Engineer: The target is a bacterial protein annotated as superoxide dismutase, possibly just one domain of it. Where is the site?

Analyst: It spans an acidic loop and the neighboring strands and helices. Every structure and every effect on binding here is computed, not measured.

Engineer: The target sequence is MKIIAIEKEFKDVDWSNKSDILEQEARHVHGLYISEYLREIYFTEDNNAVLIMECKSLEHAKEILDELPLVKAKLIKFKIMQLNPYSGYKRIIKKDNIQEK

The starting antibody Fv is VH: EVQLVQSGAEVKKPGESLKISCKASGYSSTSLEIGWVRQMPGKGLEWMGIIAIGNSNTRYSPSFQGQVTISADKSISTAYLQWSSLKASDTAMYYCARLRKRFFQLAYWGQGTLVTVSS VL: DIQMTQSPSSLSASVGDRVTITCQASQDISYLLNWYQQKPGKAPKLLIYDASILFTGVPSRFSGSGSGTDFTLTISSLQPEDIATYYCQQSYDSSLLTFGQGTKVEIK

The two are predicted to dock like this:
């Protein structure tokens, strides 16, 4: 199951003096990439993380994200949504194949 | 769009007090971190300190500890830099800048406030 | 304190020249170095962050490289609008950011 997770900003976080937990976060994120739960990770212009994940379910994705050091420390949270395949190609695949035959 | 608008230029005498402002607008976020940077005439950039607007936690460069006060008003997304007693050596351009969350890149800068302290 | 030392202090080059500015940190700062451009009479602008990543809207003639203690800003083909002073800044010590002293670039 493909899932997008989008970092949600808390309003009162002071990011000064967070170097140690940010390093721990990066190590954990690397572990998720190596175990193939995390496929892609990016930051928006405002430095909100966007993760593309491969998980068994939304519940499984939440369990994985809840183990992130920044989430455990209540410095960030995520909004998660299941992603479905792009269905728009169906509009052109059958027509093109029929016309060729 | 995020913008930082600073208060206007100031002409002061030694011994006077001063409070200059930096207002963040365009994106309402109280998790803003605002830094202050001094540039003396013809000189480079000097880091003065930072404030997290949401909880007013401040950190000063050692060179500026006790020399200035950095403060904030969370309700209007504004940071302040203030002197209790100005010196002629405080004559400089003062910039505020918004740091990118947790990475401390100075991505957005105010237009600067020129402070002139002379007899 | 992490001291940032830029070289050269100033340079003069022709339009189209390749310009190289270096920045050295007093300790290993990984890749946590940013570059700023300040045109005369203007506020600084972020050019490059994390040693090599161009900030939004920055022309591709600007590039950055390096890690550890030694970093380089390169302008592949100097343009008239690139007349500015360039500053490096470390973000490794988030409690005390420091700038290099600046490199002034002029057109001869």
């Amino acid at each position: 199951m493909k899932i997008i997770a989008i970092e949600k900003e808390f309003k009162d976080v002071d990011w000064s003096n967070k170097s140690d937990i940010l390093e721990q976060e990066a190590r954990h994120v690397h572990g998720l990439y190596i175990s193939e739960y995390l496929r892609e990770i990016y930051f928006t212009e405002d430095n909100n993380a966007v993760l593309i994940m491969e998980c068994k379910s939304l519940e499984h994705a939440k369990e994985i994200l809840d183990e992130l050091p920044l989430v455990k420390a209540k410095l960030i949270k995520f909004k998660i949504m299941q992603l479905n395949p792009y269905s728009g190609y169906k509009r052109i695949i059958k027509k093109d194949n029929i016309q060729e035959k | 769009e995020v913008q930082l608008v600073q208060s206007g230029a100031e002409v002061k005498k030694p011994g006077e007090s001063l409070k200059i402002s930096c207002k963040a607008s365009g994106y309402s976020s109280t998790s803003l971190e605002i830094g202050w940077v001094r540039q003396m005439p013809g000189k480079g950039l000097e880091w003065m300190g930072i404030i997290a607007i949401g909880n007013s936690n401040t950190r000063y460069s050692p060179s500026f500890q006790g020399q200035v006060t950095i403060s904030a008003d969370k309700s209007i997304s504004t940071a302040y830099l203030q002197w209790s007693s100005l010196k002629a050596s405080d004559t400089a351009m003062y910039y505020c800048a918004r740091l990118r969350k947790r990475f401390f890149q100075l991505a957005y800068w105010g237009q600067g406030t020129l402070v002139t302290v002379s007899s | 304190d992490i001291q940032m030392t830029q070289s050269p202090s100033s340079l003069s080059a022709s339009v189209g020249d390749r310009v190289t500015i270096t920045c050295q940190a007093s300790q290993d700062i990984s890749y946590l170095l940013n570059w700023y451009q300040q045109k005369p009479g203007k506020a600084p602008k972020l050019l490059i962050y994390d040693a090599s990543i161009l900030f939004t809207g920055v022309p591709s003639r600007f590039s950055g490289s390096g890690s550890g203690t030694d970093f380089t800003l390169t302008i592949s083909s100097l343009q008239p609008e690139d007349i500015a002073t360039y500053y490096c800044q470390q973000s490794y010590d988030s409690s005390l950011l420091t700038f290099g002293q600046g490199t002034k670039v002029e057109i001869k």

Numbering is sequential along each chain. H: and L: mark the heavy and light chains; target residues have no prefix.

What about H:Arg100→His with H:Lys101→Ile, in CDR-H3? The arginine hydrogen-bonds to Asn47. The lysine pairs with Glu7 and touches Trp15, Asn47 and Asn48.

Analyst: This mutant is predicted to destabilize the complex, so the starting design remains the current lead. No reliable pose emerges. Isoleucine cannot form the lysine's salt bridge, a plausible cause, though histidine may contribute.

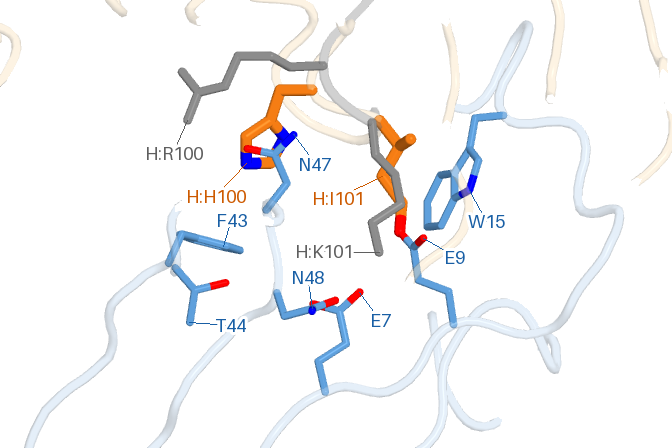
H:Arg100→His and H:Lys101→Ile near Glu7, Trp15 and Asn47, with old side chains gray, new ones orange and target residues blue. Dashes in these pictures mark polar contacts in a single prediction; the text goes by what most predictions agree on, which may be fewer bonds.

Engineer: Consider H:Glu33→Gln, H:Ala52→Gln and H:Arg102→Tyr. The glutamate rests on Trp15 near Asp14, and the alanine has no steady contact. The arginine pairs with Glu7 and touches Trp15, Leu22 and Asn47.

Analyst: Together they are expected to enhance affinity, and become the current lead. H:Tyr102 hydrogen-bonds to Glu7 and packs against Trp15, Leu22, Phe43, Asn47 and Leu70. The glutamines only graze the target. Filling that largely hydrophobic pocket may help, as may removing a negative charge beside Asp14.

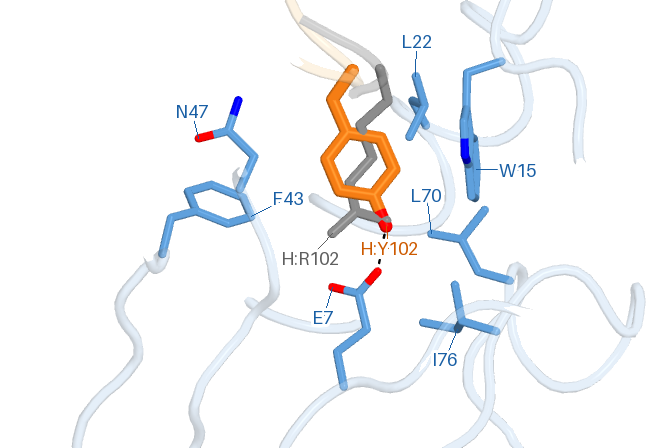
H:Arg102→Tyr among Glu7, Trp15, Leu22, Phe43 and Leu70.

Engineer: How do H:Ser28→Glu, H:Arg59→His and H:Tyr102→Asn fare? The serine brushes Asp46, the arginine hydrogen-bonds to Ser16, and the tyrosine occupies that pocket.

Analyst: They are predicted to be very harmful and are dropped. The binding pose is uncertain. Asparagine is probably too small and polar for the pocket, and the other swaps make the binder more negative against an acidic site.

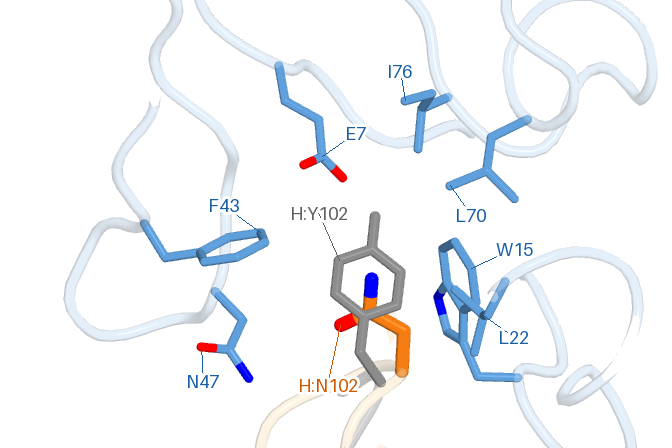
H:Tyr102→Asn with Glu7, Trp15, Leu22 and Phe43.

Engineer: And H:Lys101→Tyr with H:Tyr102→Met? In the current lead, the lysine pairs with both Glu7 and Glu9, beside the tyrosine in its pocket.

Analyst: The pair is expected to reduce affinity sharply, so neither stays. No dependable structure results, but the chemistry suggests a reason: the salt bridges and the pocket's aromatic ring go at once.

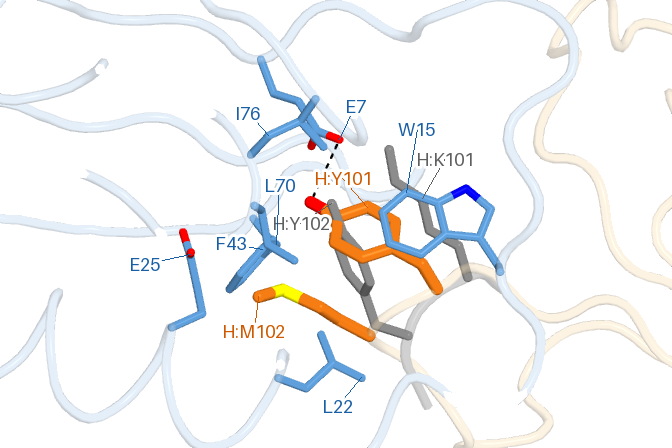
H:Lys101→Tyr and H:Tyr102→Met near Glu7, Trp15 and Phe43.

Engineer: Take H:Lys101→Val with H:Phe103→Tyr. The lysine bridges those glutamates, and the phenylalanine lies against Phe43.

Analyst: This is predicted to destabilize the complex severely and is set aside, again without a trustworthy pose. The added hydroxyl may matter, but the recurring loss of H:Lys101 points toward its charge and reach.

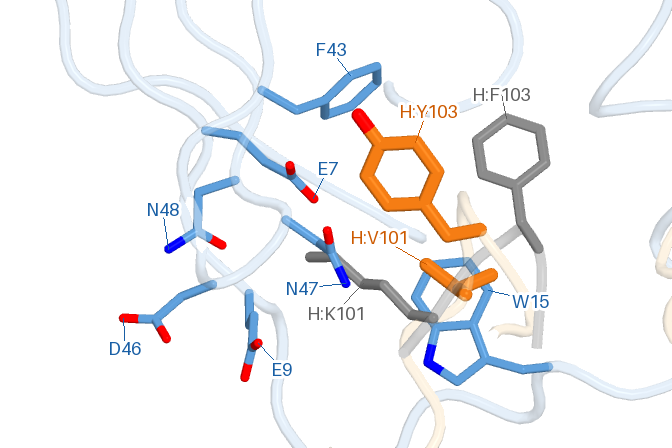
H:Lys101→Val and H:Phe103→Tyr near Glu7, Glu9 and Phe43.

Engineer: What happens with H:Ser28→Thr, H:Thr58→Val and H:Tyr102→Arg? The serine skims Asp46, the threonine has no lasting contact, and the tyrosine fills the pocket.

Analyst: They are predicted to be harmless but no gain, so the current lead holds. H:Thr28 and H:Val58 have no steady partner. H:Arg102 restores its Glu7 salt bridge and touches Trp15 and the Asn47 backbone. Charge pairing may offset the lost packing, which cautions against crediting tyrosine alone for the earlier gain.

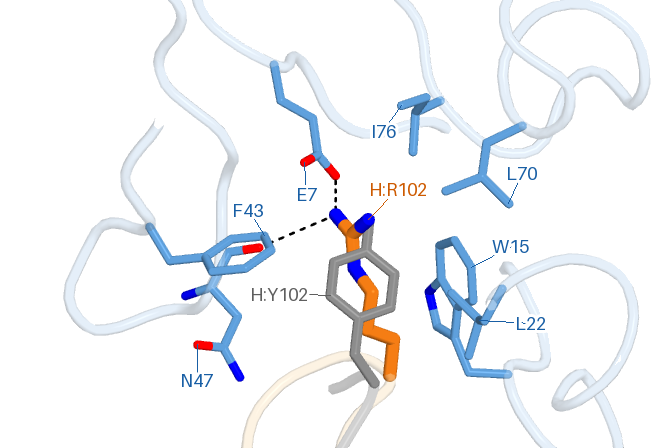
H:Tyr102→Arg with Glu7, Trp15 and Asn47.

Engineer: Then H:Arg100→Gln with H:Phe103→Met? The arginine touches Asn47 and bonds to the Glu45 backbone; the phenylalanine meets Phe43.

Analyst: Affinity is expected to stay about the same, and neither is adopted. Glutamine keeps the backbone bond and methionine still packs on Phe43. Apparently neither the charge at H:100 nor the ring at H:103 is essential.

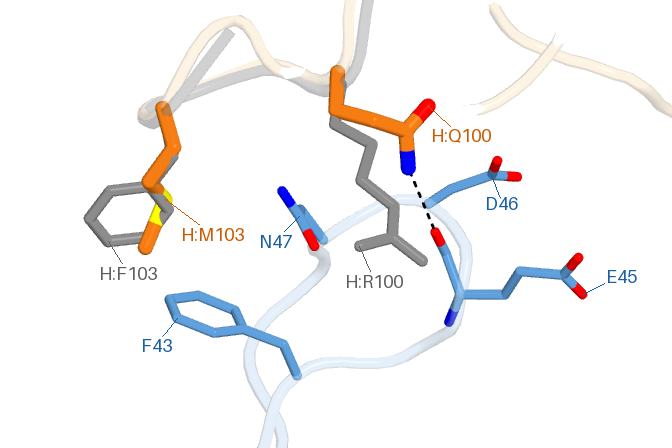
H:Arg100→Gln and H:Phe103→Met near Phe43, Glu45 and Asn47.

Engineer: How about H:Tyr102→Leu with L:Ser94→Phe? The tyrosine bonds to Glu7 from the pocket, while the CDR-L3 serine bonds to the Asn17 backbone.

Analyst: These are predicted to be highly harmful and go no further. With no credible pose, I can only infer: leucine offers Glu7 no polar partner, and phenylalanine may crowd the target's loop.

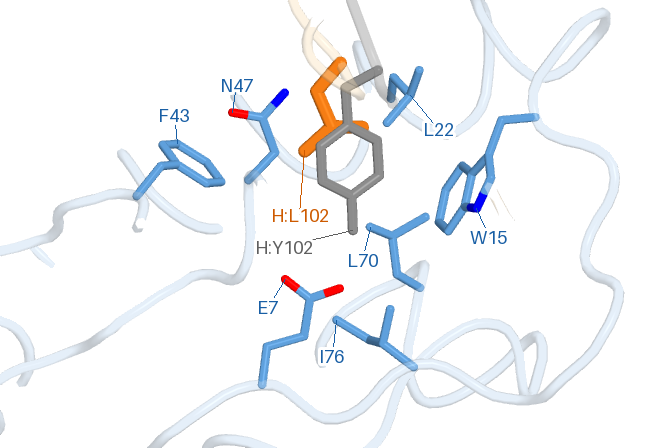
H:Tyr102→Leu among Glu7, Trp15, Leu22 and Leu70.

Engineer: What of H:Ser31→Thr and L:Ser95→Ala? The first serine, in CDR-H1, hydrogen-bonds to Glu9; the second lightly touches Asn17.

Analyst: The mutant is predicted to leave stability essentially unchanged, so the current lead stands. Threonine keeps the bond and packs on Glu9, while alanine still grazes Asn17. Such conservative swaps seem to preserve what matters.

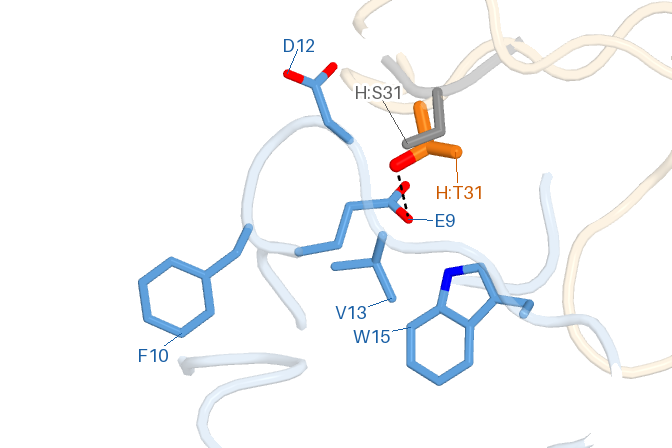
H:Ser31→Thr beside Glu9, Val13 and Trp15.

Engineer: Suppose we combine H:Ser31→Met, H:Phe104→Ile and L:Ser94→Thr. The serines bond to Glu9 and the Asn17 backbone, respectively, and the phenylalanine covers Trp15 and Ser16.

Analyst: That is expected to reduce affinity greatly and is discarded. Its placement on the target is unresolved. Methionine lacks a hydroxyl for Glu9, and the beta-branched isoleucine and threonine may fit poorly; any could be responsible.

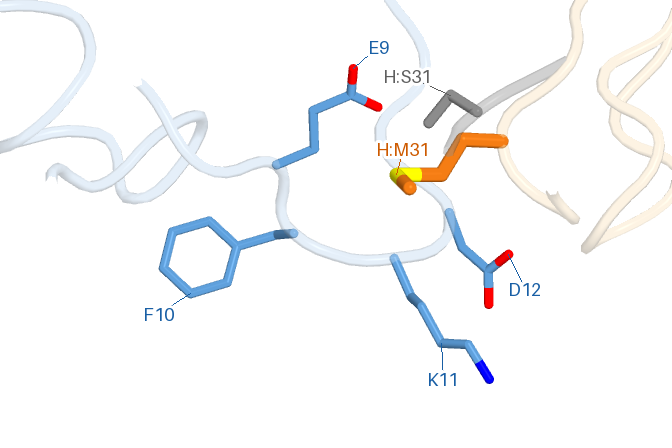
H:Ser31→Met near Glu9, Phe10 and Asp12.

Engineer: What do L:Leu32→Trp and L:Tyr92→Arg do? The CDR-L1 leucine makes no stable contact, and the CDR-L3 tyrosine only brushes Ser19.

Analyst: They are predicted to stabilize the complex and give us a new current lead. L:Trp32 packs on Ser19 and Leu22 and hydrogen-bonds to Glu23. L:Arg92 bonds to Ser19 and forms a salt bridge with Asp20. A larger ring and a positive charge likely let the light chain engage this acidic helix.

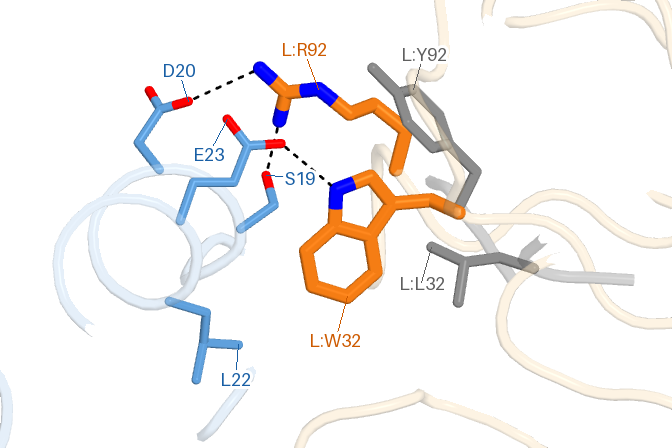
L:Leu32→Trp and L:Tyr92→Arg facing Ser19, Asp20, Leu22 and Glu23.

Engineer: Now H:Gln52→Asp, H:Tyr102→Ser and L:Ser95→His? The glutamine currently bonds to the Asp12 backbone, the tyrosine sits in the pocket, and the serine bonds to Asn17.

Analyst: The set is predicted to destabilize the complex heavily and is not kept. Histidine bonds to Ser16 and Asn17, but aspartate loses contact and H:Ser102 touches only Trp15. The emptied pocket, and perhaps repulsion from Asp12, probably outweigh anything histidine adds.

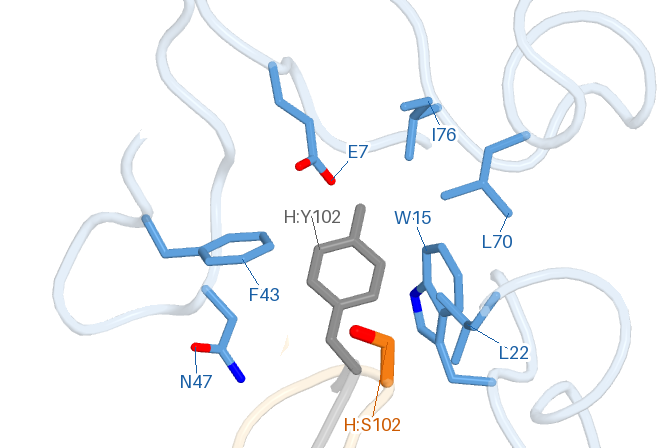
H:Tyr102→Ser with Glu7, Trp15, Leu22 and Phe43.

Engineer: And H:Tyr108→Gln with L:Ser95→Thr? The tyrosine hydrogen-bonds to Glu45, the serine to Asn17.

Analyst: Both together are predicted to be neutral, leaving the current lead in place. Glutamine loses Glu45, and threonine trades the hydrogen bond for packing on Ser16 and Asn17. Those bonds look dispensable.

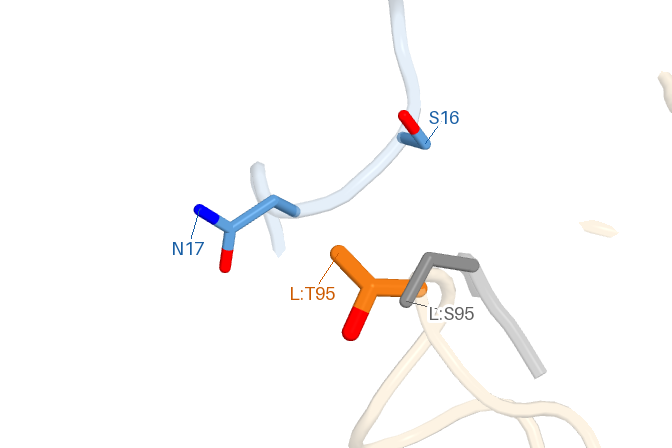
L:Ser95→Thr beside Ser16 and Asn17.

Engineer: Consider H:Asn55→Ser with L:Ser94→Gly. The CDR-H2 asparagine leans on Asp12, and the serine bonds to the Asn17 backbone.

Analyst: Affinity is expected to rise, making this the current lead. H:Ser55 just grazes Asp12, while L:Gly94 forms a backbone-to-backbone bond with Ser16. CDR-H1 also gains bonds to the Phe10 and Asp12 backbones. Smaller residues may let the loops settle closer, consistent with the poor predictions for mutants carrying bulkier residues at L:94.

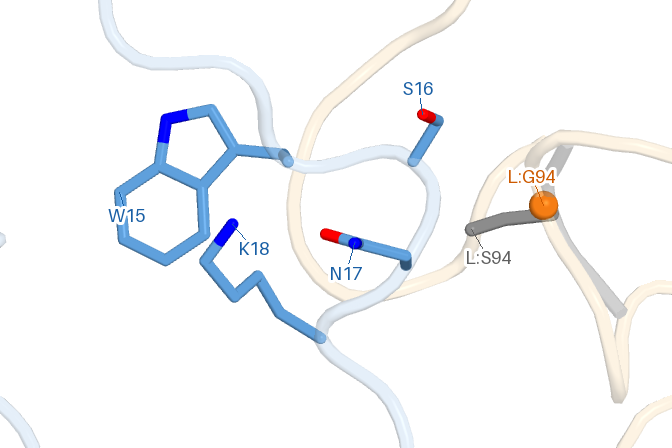
L:Ser94→Gly near Trp15, Ser16 and Asn17.

Engineer: How about H:Ser28→Thr, H:Phe104→Leu and L:Leu97→Tyr? The serine now bonds to Asp46, the phenylalanine touches Trp15, Ser16, Ser19 and Leu22, and the leucine has no consistent partner.

Analyst: These are predicted to be helpful and join the current lead. Threonine keeps the Asp46 bond. H:Leu104 retains the packing except on Ser16, where L:Tyr97 now packs and bonds to the backbone. The smaller leucine may make room for the tyrosine, though no mutant separates their effects.

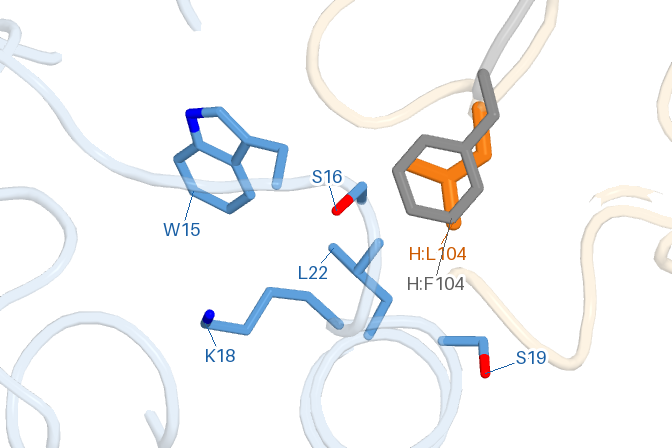
H:Phe104→Leu near Trp15, Ser16, Ser19 and Leu22.

Engineer: What about H:Gln105→Ser with L:Leu96→Ser? Neither old residue steadily touches the target.

Analyst: The mutant is predicted to stabilize the complex and becomes the current lead. Neither serine makes a steady contact either, and H:Arg100 loses a bond to Asn47, so the contacts do not explain the gain.

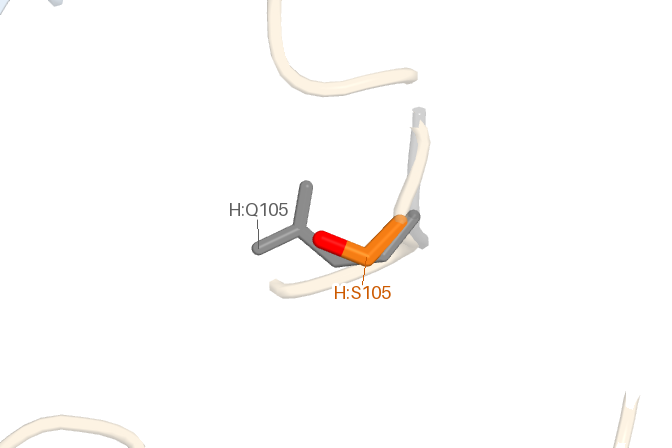
H:Gln105→Ser, with no target residue close enough to be drawn.

Engineer: Which design is best overall?

Analyst: That one, with a confidently modelled interface and far better predicted binding than the start. Its sequence is VH: EVQLVQSGAEVKKPGESLKISCKASGYTSTSLQIGWVRQMPGKGLEWMGIIQIGSSNTRYSPSFQGQVTISADKSISTAYLQWSSLKASDTAMYYCARLRKYFLSLAYWGQGTLVTVSS VL: DIQMTQSPSSLSASVGDRVTITCQASQDISYWLNWYQQKPGKAPKLLIYDASILFTGVPSRFSGSGSGTDFTLTISSLQPEDIATYYCQQSRDGSSYTFGQGTKVEIK

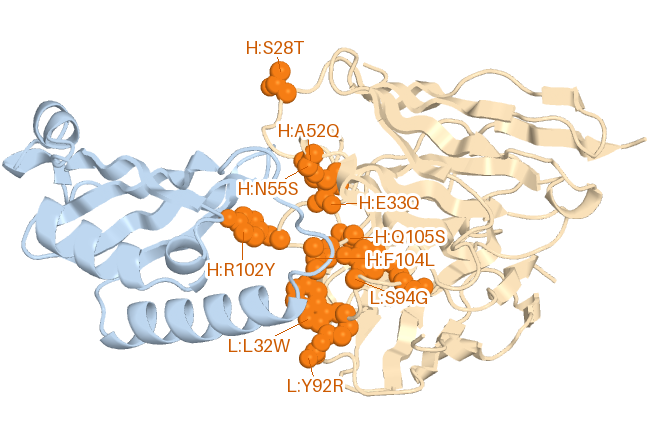
The whole final complex, with the target pale blue, the binder pale orange and side chains that differ from the start as orange spheres.

Engineer: So what does this target want from a binder?

Analyst: Since the swaps came in groups, single positions are inferences. The predictions favor a CDR-H3 core with lysine at H:101 reaching Glu7 and Glu9, and a large side chain at H:102 that can also bond to Glu7. Tyrosine fills the pocket lined by Trp15, Leu22, Phe43 and Leu70, though arginine is tolerated. Hydrophobic neighbors complete the core: phenylalanine or methionine at H:103, leucine or phenylalanine at H:104.

Around it, they favor polar or positive partners for the acids: a small hydroxyl at H:31 for Glu9, H:Gln33 and H:Arg59 for Asp14, and L:Trp32 and L:Arg92 for the helix bearing Asp20 and Glu23. L:Gly94 and L:Tyr97 suit the backbone around Ser16. They argue against uncharged replacements at H:101, small or purely hydrophobic residues at H:102, bulk at L:94, and added negative charge facing this site.